Side-chain swaps in a minibinder against a Mycobacteriales pyridoxamine 5'-phosphate oxidase N-terminal domain-containing protein

Target sequence: MPLSVSEREQFLSEPHIAALSVSAGESRGPLTVPIWYQYAAGGDLWVLTGAGSEKARLIEAAGRFTMMVERVDPTVRYVSVEGAVARTVPGTDAQLREITERYLAPEKVDAYLDFARAELGEQVAIYLRPEHWRSADMGAA

Starting binder, 80 residues: SSEEVRRLIAGALEVIDSALRRAESGDPRYKDDLEHLGFYIFLLRKQGDATNNSAAKKFVDYLISEELREELRKARERAR

Here is the predicted structure of the unmutated complex.
Amino acid sequence: MPLSVSEREQFLSEPHIAALSVSAGESRGPLTVPIWYQYAAGGDLWVLTGAGSEKARLIEAAGRFTMMVERVDPTVRYVSVEGAVARTVPGTDAQLREITERYLAPEKVDAYLDFARAELGEQVAIYLRPEHWRSADMGAA
Amino acid sequence: SSEEVRRLIAGALEVIDSALRRAESGDPRYKDDLEHLGFYIFLLRKQGDATNNSAAKKFVDYLISEELREELRKARERAR
């Protein structure tokens, strides 16, 4: 069964590991990689990634990308959303904290932030405007 | 399950090995490996919480540790 607008937005608002997919040109399949993301219903989705990363370069070149999230328990469900890049801006420390708090237990957050600040280099925040959705709930597996 | 935790730990160790080798050779792709560790951290947290698995919880602590950061720093200093 397809999800309602409310259901697909609620599911995307939960912290899942997303598959990010972006065109890599006519002679290659898309680059597809796991990523953390932030999303609130009605808004744009955003990710943080390295400023010079392959995914950041390909997203800039394509001007659009796809994000898919899924679960298999309690039911098998996915939401896929594709759209144009709304903007790309320098990532902020507040955004790094926000996305870390979304995905990690509270007691792990500060150690991860220390690690990320020391090791990951300059980050960009890339915003996706949701334009095209696909979704289904296929029941218990 | 403890099998899923063991597989996740093994995968994360392979990513760490890749990151260390790349850092030592001056290959900036080690940073992509480090971003990839976030995936393992999240999954190990979920599996560790779901099964109350202390090895998963301890391994997450290692993945975000100052010890790993120091090894990466040393590897980068050896780059040519």
């Amino acid at each position: 069964m397809p999800l309602s607008v409310s259901e697909r937005e609620q599911f995307l608002s939960e912290p899942h590991i997303a598959a990010l997919s972006v065109s890599a040109g006519e002679s290659r399949g898309p680059l597809t990689v796991p990523i953390w993301y932030q999303y609130a219903a009605g808004g744009d989705l955003w990710v943080l990634t390295g400023a010079g990363s392959e995914k950041a370069r390909l997203i800039e070149a394509a001007g659009r990308f796809t994000m898919m999230v899924e679960r298999v328990d309690p039911t098998v469900r996915y939401v896929s959303v594709e759209g144009a890049v709304a903007r790309t801006v320098p990532g902020t420390d507040a955004q790094l904290r926000e996305i870390t708090e979304r995905y990690l237990a509270p007691e792990k957050v500060d150690a991860y932030l220390d690690f990320a600040r020391a090791e990951l280099g300059e980050q960009v925040a890339i915003y996706l405007r949701p334009e095209h959705w696909r979704s289904a709930d296929m029941g218990a597996a | 399950s403890s099998e899923e935790v063991r597989r996740l730990i093994a995968g994360a160790l392979e990513v760490i090995d890749s990151a260390l080798r790349r850092a030592e050779s001056g290959d900036p792709r080690y940073k992509d490996d480090l971003e990839h560790l976030g995936f393992y951290i999240f999954l190990l947290r979920k599996q560790g919480d779901a099964t109350n698995n202390s090895a998963a919880k301890k391994f997450v602590d290692y993945l975000i540790s100052e010890e790993l950061r120091e090894e990466l720093r040393k590897a980068r200093e050896r780059a040519r």

The site on the target included a largely hydrophobic patch (Ile17, Pro34, Trp36, Tyr103, Leu104), a polar stretch from Thr49 to Lys55, and a helix presenting Tyr112 and Phe115 between the charged Lys108 and Glu119. The binder faced it with helices 2, 3 and 4. All structures and binding outcomes here were predicted by computer, and none was measured. Each round applied one or more swaps to the template, meaning the best design up to that point.

Round 1 was Lys31Arg/Asp32Val/Arg69Gln. On binder helix 2, Lys31 had grazed target residues 119 to 121 and Asp32 had grazed Ser53, while Arg69 on helix 4 had rested on the target's Asp114, Phe115 and Glu119. Set against the template, the variant was predicted to bind far more weakly. It could not be placed reliably on the target. Loss of the positive charge at 69, beside acidic residues, may have contributed, but the swaps were not separated.

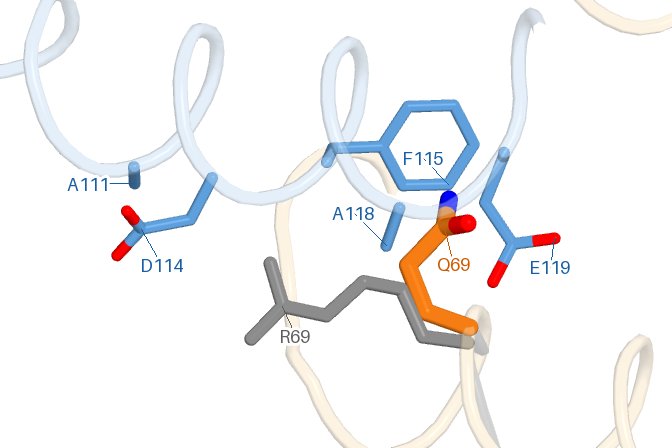
Arg69Gln, laid onto the earlier design's pose near target Asp114, Phe115 and Glu119, with the old side chain gray, the new one orange and target residues blue. Dashes in these pictures mark polar contacts in a single prediction; the text goes by what most predictions agree on, which may be fewer bonds.

Round 2 was Ser65Asn/Arg76Phe. Ser65, in a binder loop, had only brushed target Phe115, and Arg76 on helix 4 had formed a salt bridge with target Glu119. Predicted binding deteriorated sharply, and no dependable binding mode emerged. Phenylalanine cannot replace an ion pair, which is a plausible cause, although the loop swap may have shared the blame.

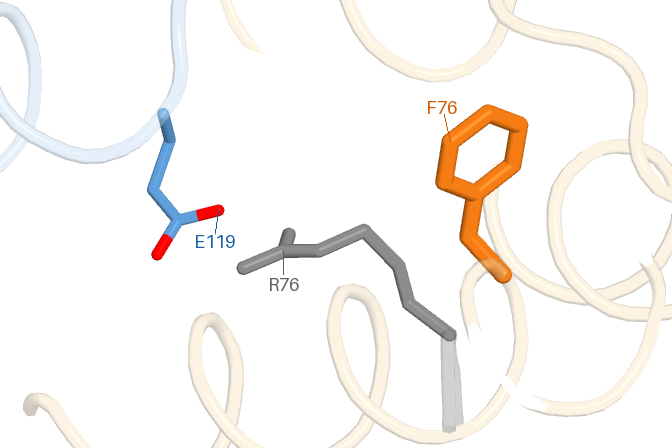
Arg76Phe beside target Glu119.

Round 3, Asp61His, replaced a helix 3 residue that had paired with target Lys108. In the model, this form performed worse than the template. Its position on the target was uncertain, probably because a mostly neutral histidine offered the lysine no countercharge.

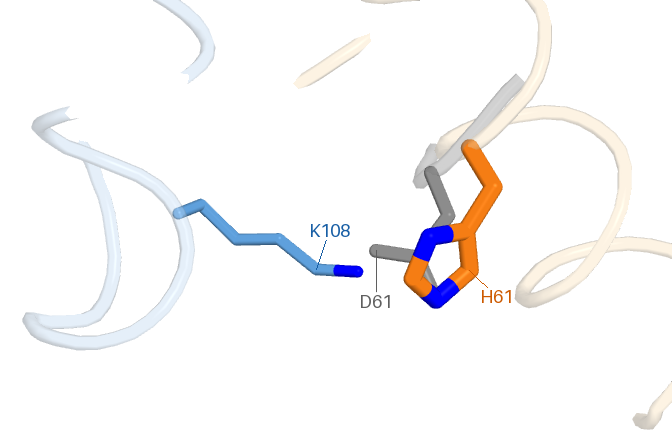
Asp61His beside target Lys108.

Round 4 tested Arg69Ile alone, at the position that lay against target Asp114, Phe115 and Glu119. The prediction classed it as strongly affinity-reducing, with no reliable complex. A short, branched hydrocarbon presumably could not stand in for arginine, which can lay its long stem on a ring while bringing a charge close to nearby acids.

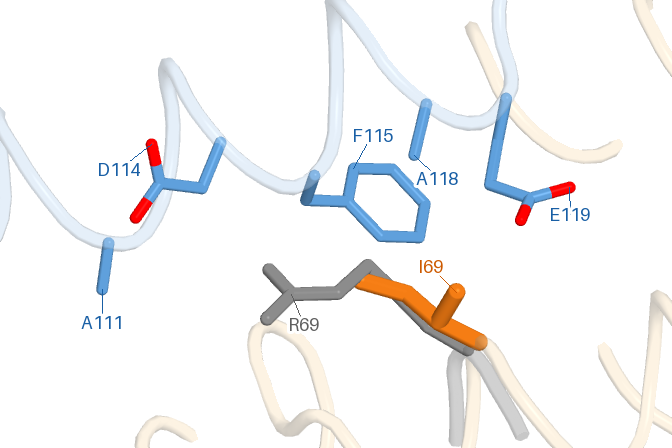
Arg69Ile with target Asp114, Phe115 and Glu119.

Round 5, Asp32Glu, lengthened the acid that had just reached target Ser53. Compared with the template, its computed binding was indistinguishable, and the swap was not kept. Glu32 packed against Ser53 and hydrogen-bonded to the backbone of target Glu54, but also approached that residue's negative charge. Binder Leu72 meanwhile lost contact with target Phe115, so gains and costs may have cancelled.

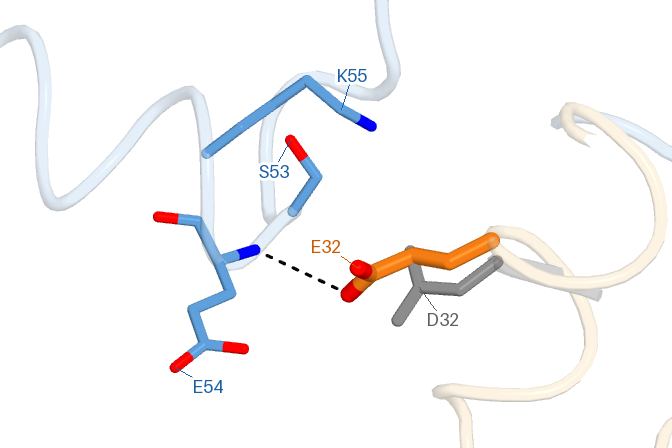
Asp32Glu with target Ser53, Glu54 and Lys55.

Round 6 was Gly38Phe/Arg69Tyr. Gly38 on helix 2 had made glancing contact with target Trp36, and Arg69 had sat on target Phe115 and the acids around it. Binding was predicted to fall steeply, and the model found no convincing placement. The new ring at 38 may have crowded the interface, though losing Arg69 had been very damaging by itself in round 4.

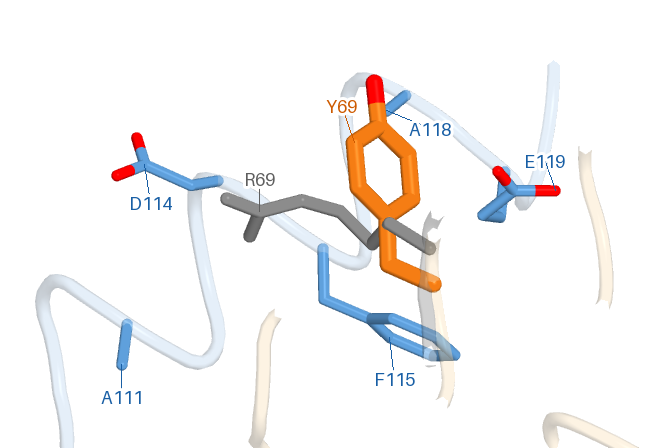
Arg69Tyr with target Asp114, Phe115 and Glu119.

Round 7, Leu72Ser, changed a helix 4 residue that had leaned on target Phe115 and Glu119. The serine form fared far worse than the template in the prediction and had no trustworthy pose. Serine is small, polar and a poorer helix former, so it may have weakened both the packing and the helix carrying Arg69 and Arg76.

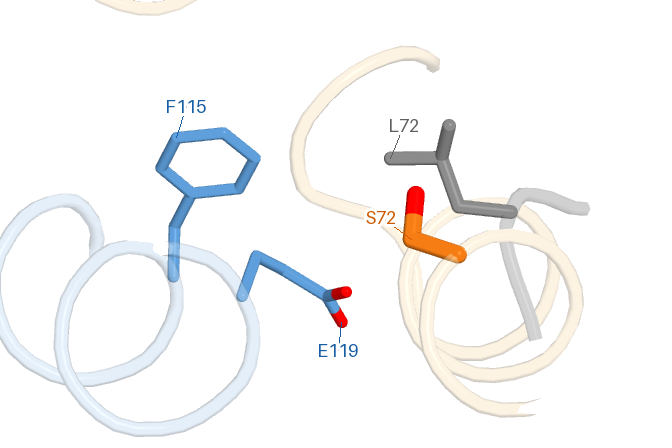
Leu72Ser with target Phe115 and Glu119.

Round 8, Phe39Pro/Phe42Ala, removed aromatic rings from helix 2. Both had touched target Ile17, with Phe39 also meeting Pro34 and Phe42 meeting Tyr103. The pair was classed as affinity-enhancing in the model and became the template. Pro39 retained Ile17 and Pro34 and added target Trp36, while Ala42 sat lightly on the same patch. Binder Asp32 gained contact with target Ser53 and a hydrogen bond to the Glu54 backbone, at the price of nearing that acid's charge, and binder Leu72 left target Phe115. Smaller side chains may have let the helix settle closer, enough to offset the strain proline usually brings. Neither swap was tested alone.

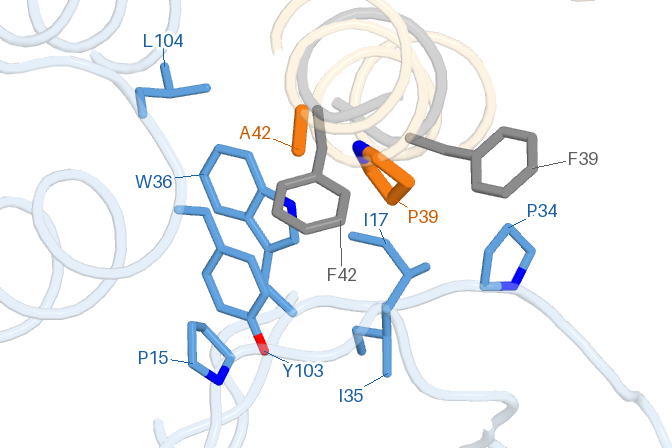
Phe39Pro/Phe42Ala with target Ile17, Pro34, Trp36 and Tyr103.

Round 9 was Glu35Leu. This helix 2 glutamate had hydrogen-bonded to target Thr49 and the Gly50 backbone, formed a salt bridge with Lys55 and touched Leu120. Next to the template, the variant's predicted binding was far inferior, and its placement was unresolved. Leucine has similar bulk but no polar group, which suggests that the carboxylate was what suited this spot.

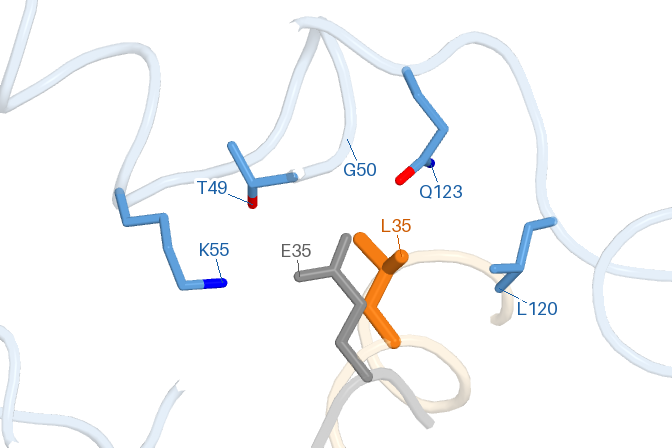
Glu35Leu with target Thr49, Gly50, Lys55 and Leu120.

Round 10, Ile16Val, trimmed a helix 1 residue with no lasting target contact. Binding was expected to persist unchanged, and the template stayed. Valine made no steady contact either, and the fold apparently tolerated the smaller side chain.

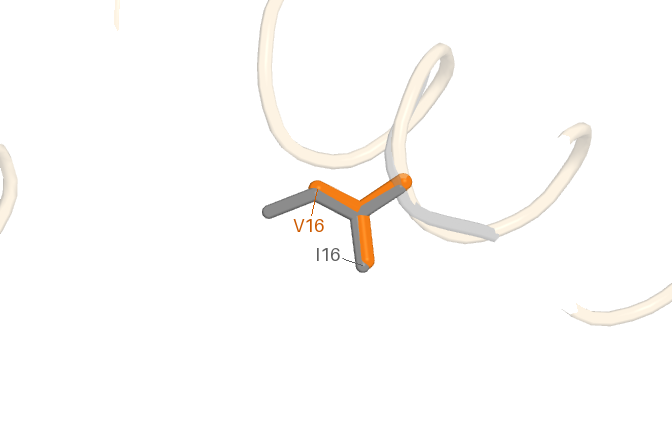
Ile16Val, with no target residue near enough to draw.

Round 11 was Glu35Asn/His36Tyr/Ile41Val, all on helix 2. Glu35 had held its polar network around target Thr49 and Lys55, His36 had touched target Val33, and Ile41 had lain against target Leu104 and Tyr112. The modelled variant performed far below the template and gave no credible complex. Asparagine is shorter than glutamate and uncharged, so the result fitted round 9, although the other swaps could have contributed.

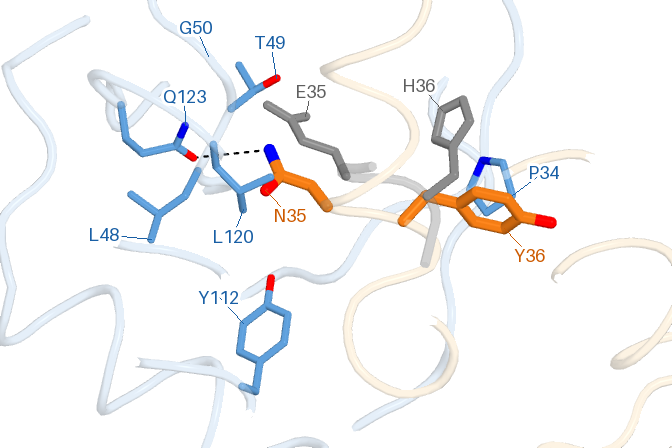
Glu35Asn/His36Tyr with target Pro34, Thr49, Gly50 and Leu120.

Round 12, Gly38Asn, added a side chain where glycine had skimmed target Trp36 and Tyr112. It was predicted to be affinity-neutral and was not carried forward. Asn38 packed against and hydrogen-bonded with both aromatic residues, but binder Asp32 lost its bond to the target Glu54 backbone and binder His36 left target Val33. The local gain seems to have been paid for further along the helix.

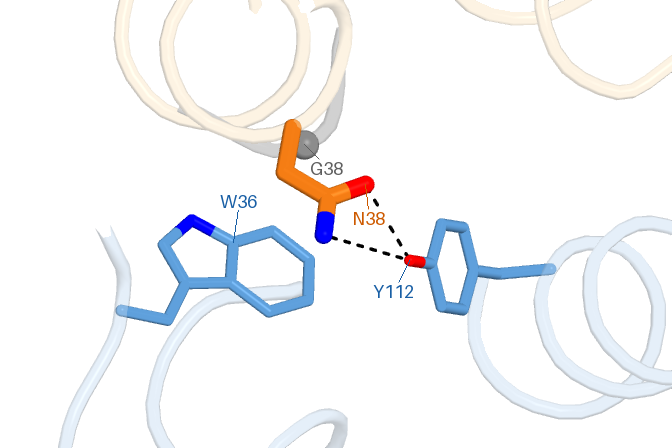
Gly38Asn with target Trp36 and Tyr112.

Round 13, Lys57Asp, reversed a helix 3 charge that had been at the edge of contact with target Lys108. Against the template, computed binding proved superior, and the swap was adopted. Asp57 formed a salt bridge with Lys108, joining binder Asp61. Turning repulsion into attraction probably outweighed the losses elsewhere, as Glu35 let go of target Gly50 and Leu120, and Pro39 of target Trp36.

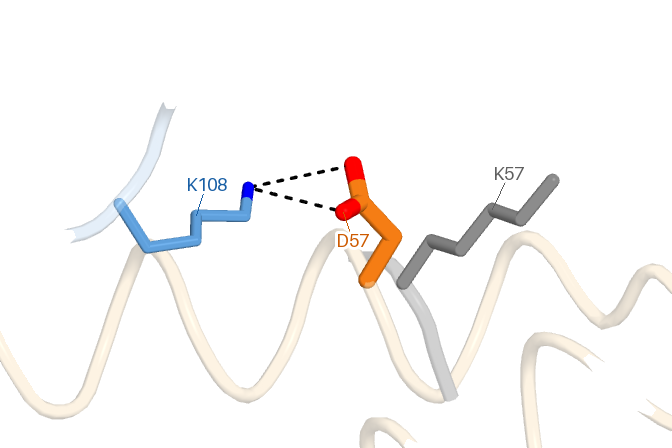
Lys57Asp beside target Lys108.

Round 14 was Glu4Leu/Arg69Met/Lys74Glu. Binder Glu4 and Lys74 had made no regular target contact, while Arg69 had rested on target Phe115 and Glu119. Predicted binding deteriorated. Met69 kept both partners, and the other new residues stayed off the target. This hinted that packing at 69 was insufficient without arginine's charged head, though the swaps also made the binder more negative overall.

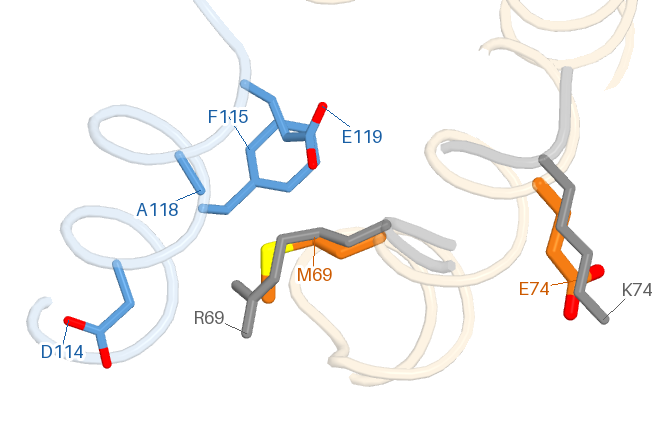
Arg69Met/Lys74Glu with target Asp114, Phe115 and Glu119.

Round 15 was Lys31Arg/Asp32Glu/Ile41Ala. Lys31 had grazed target residues 119 to 121, Asp32 had touched target Ser53 close to Glu54, and Ile41 had packed against target Leu104 and Tyr112. This form outperformed the template in the prediction and replaced it. Arg31 hydrogen-bonded to the target's Glu119 backbone and lay along Leu120 and Gly121. Glu32 bonded to the backbone of target Glu54, still near its charge, and reached Lys55 for a salt bridge. Ala41 kept only a faint touch on Leu104.

Elsewhere, Glu35 regained target Gly50 and Pro39 regained target Trp36, while Asp57 came near the like charge of target Glu107. Longer polar side chains and less bulk at 41 may together have seated helix 2 better. No single swap could take the credit, and Asp32Glu alone had been neutral on the starting design.

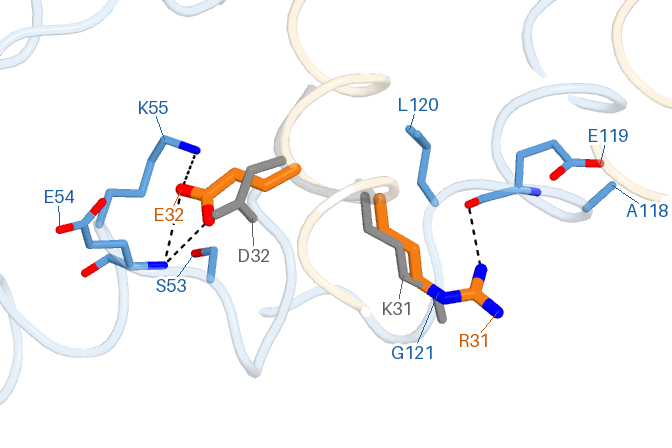
Lys31Arg/Asp32Glu with target Ser53 to Lys55 and Ala118 to Gly121.

Round 16, Val15Thr/Arg22Lys, altered helix 1 residues with no steady target contact. The model classed it as affinity-neutral, so the template stood. Both positions remained off the interface. Arg31 lost its bond to target Glu119 and Glu32 its bridge to target Lys55, suggesting that neither link was essential.

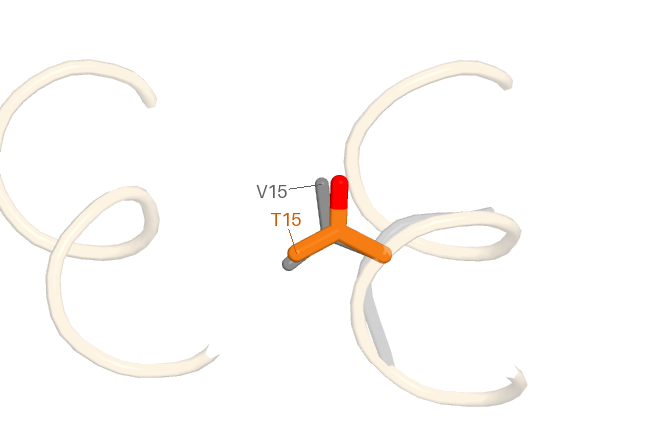
Val15Thr, with no target residue near enough to draw.

Round 17 was Arg31Lys/Glu35Leu/Arg69Lys. Arg31 had engaged target residues 119 to 121, Glu35 had held target Thr49, Gly50, Lys55 and Leu120, and Arg69 had met target Phe115 and Glu119. Set against the template, the variant was inferior in predicted binding. Lys31 scarcely reached the target, Leu35 touched Gly50 and Leu120 without polar bonds, and Lys69 kept arginine's partners. Target Phe115 traded binder Leu34 for Leu68 and Leu72. Given round 9, the missing carboxylate at 35 was a likely contributor, though it was not isolated here.

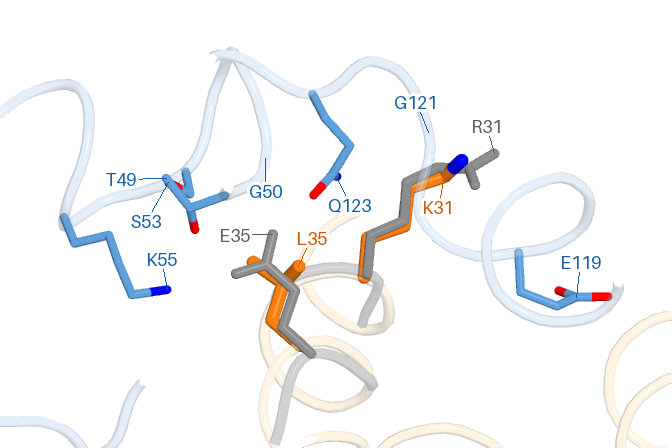
Arg31Lys/Glu35Leu with target Thr49, Gly50, Lys55 and Glu119.

The best design was the one from round 15. It carried Lys31Arg/Asp32Glu/Phe39Pro/Ile41Ala/Phe42Ala/Lys57Asp, had a confidently modelled interface and was predicted to bind far better than the start.

Final binder: SSEEVRRLIAGALEVIDSALRRAESGDPRYREDLEHLGPYAALLRKQGDATNNSAADKFVDYLISEELREELRKARERAR

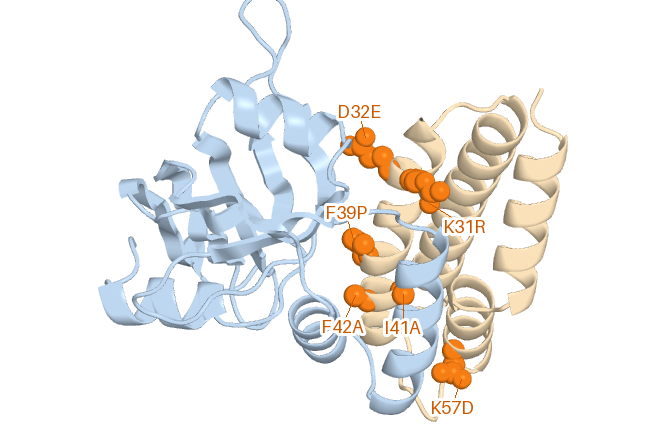
The final complex, with the target pale blue, the binder pale orange and side chains that differ from the start as orange spheres.

Overall, the predictions favored a binder whose helix 2 placed glutamate at 35 against the target's Thr49, Gly50 and Lys55. They also favored compact residues toward the hydrophobic patch (Pro39, Ala41, Ala42) and long charged ones nearby (Arg31, Glu32), although these gains came only in groups. On helix 3 they favored acids at 57 and 61 around target Lys108, with the untested Val60 and Ile64 supplying packing. On helix 4 they favored keeping Arg69, Leu72 and Arg76 facing the target's Phe115 and Glu119 region.

The changes to avoid, by the same predictions, were removing the acid at 35 or 61, putting a small polar residue at 72, and replacing Arg69 or, less certainly, Arg76. Conservative swaps on helix 1 brought no predicted benefit, and neither did the extra contacts at 38, which came with losses elsewhere.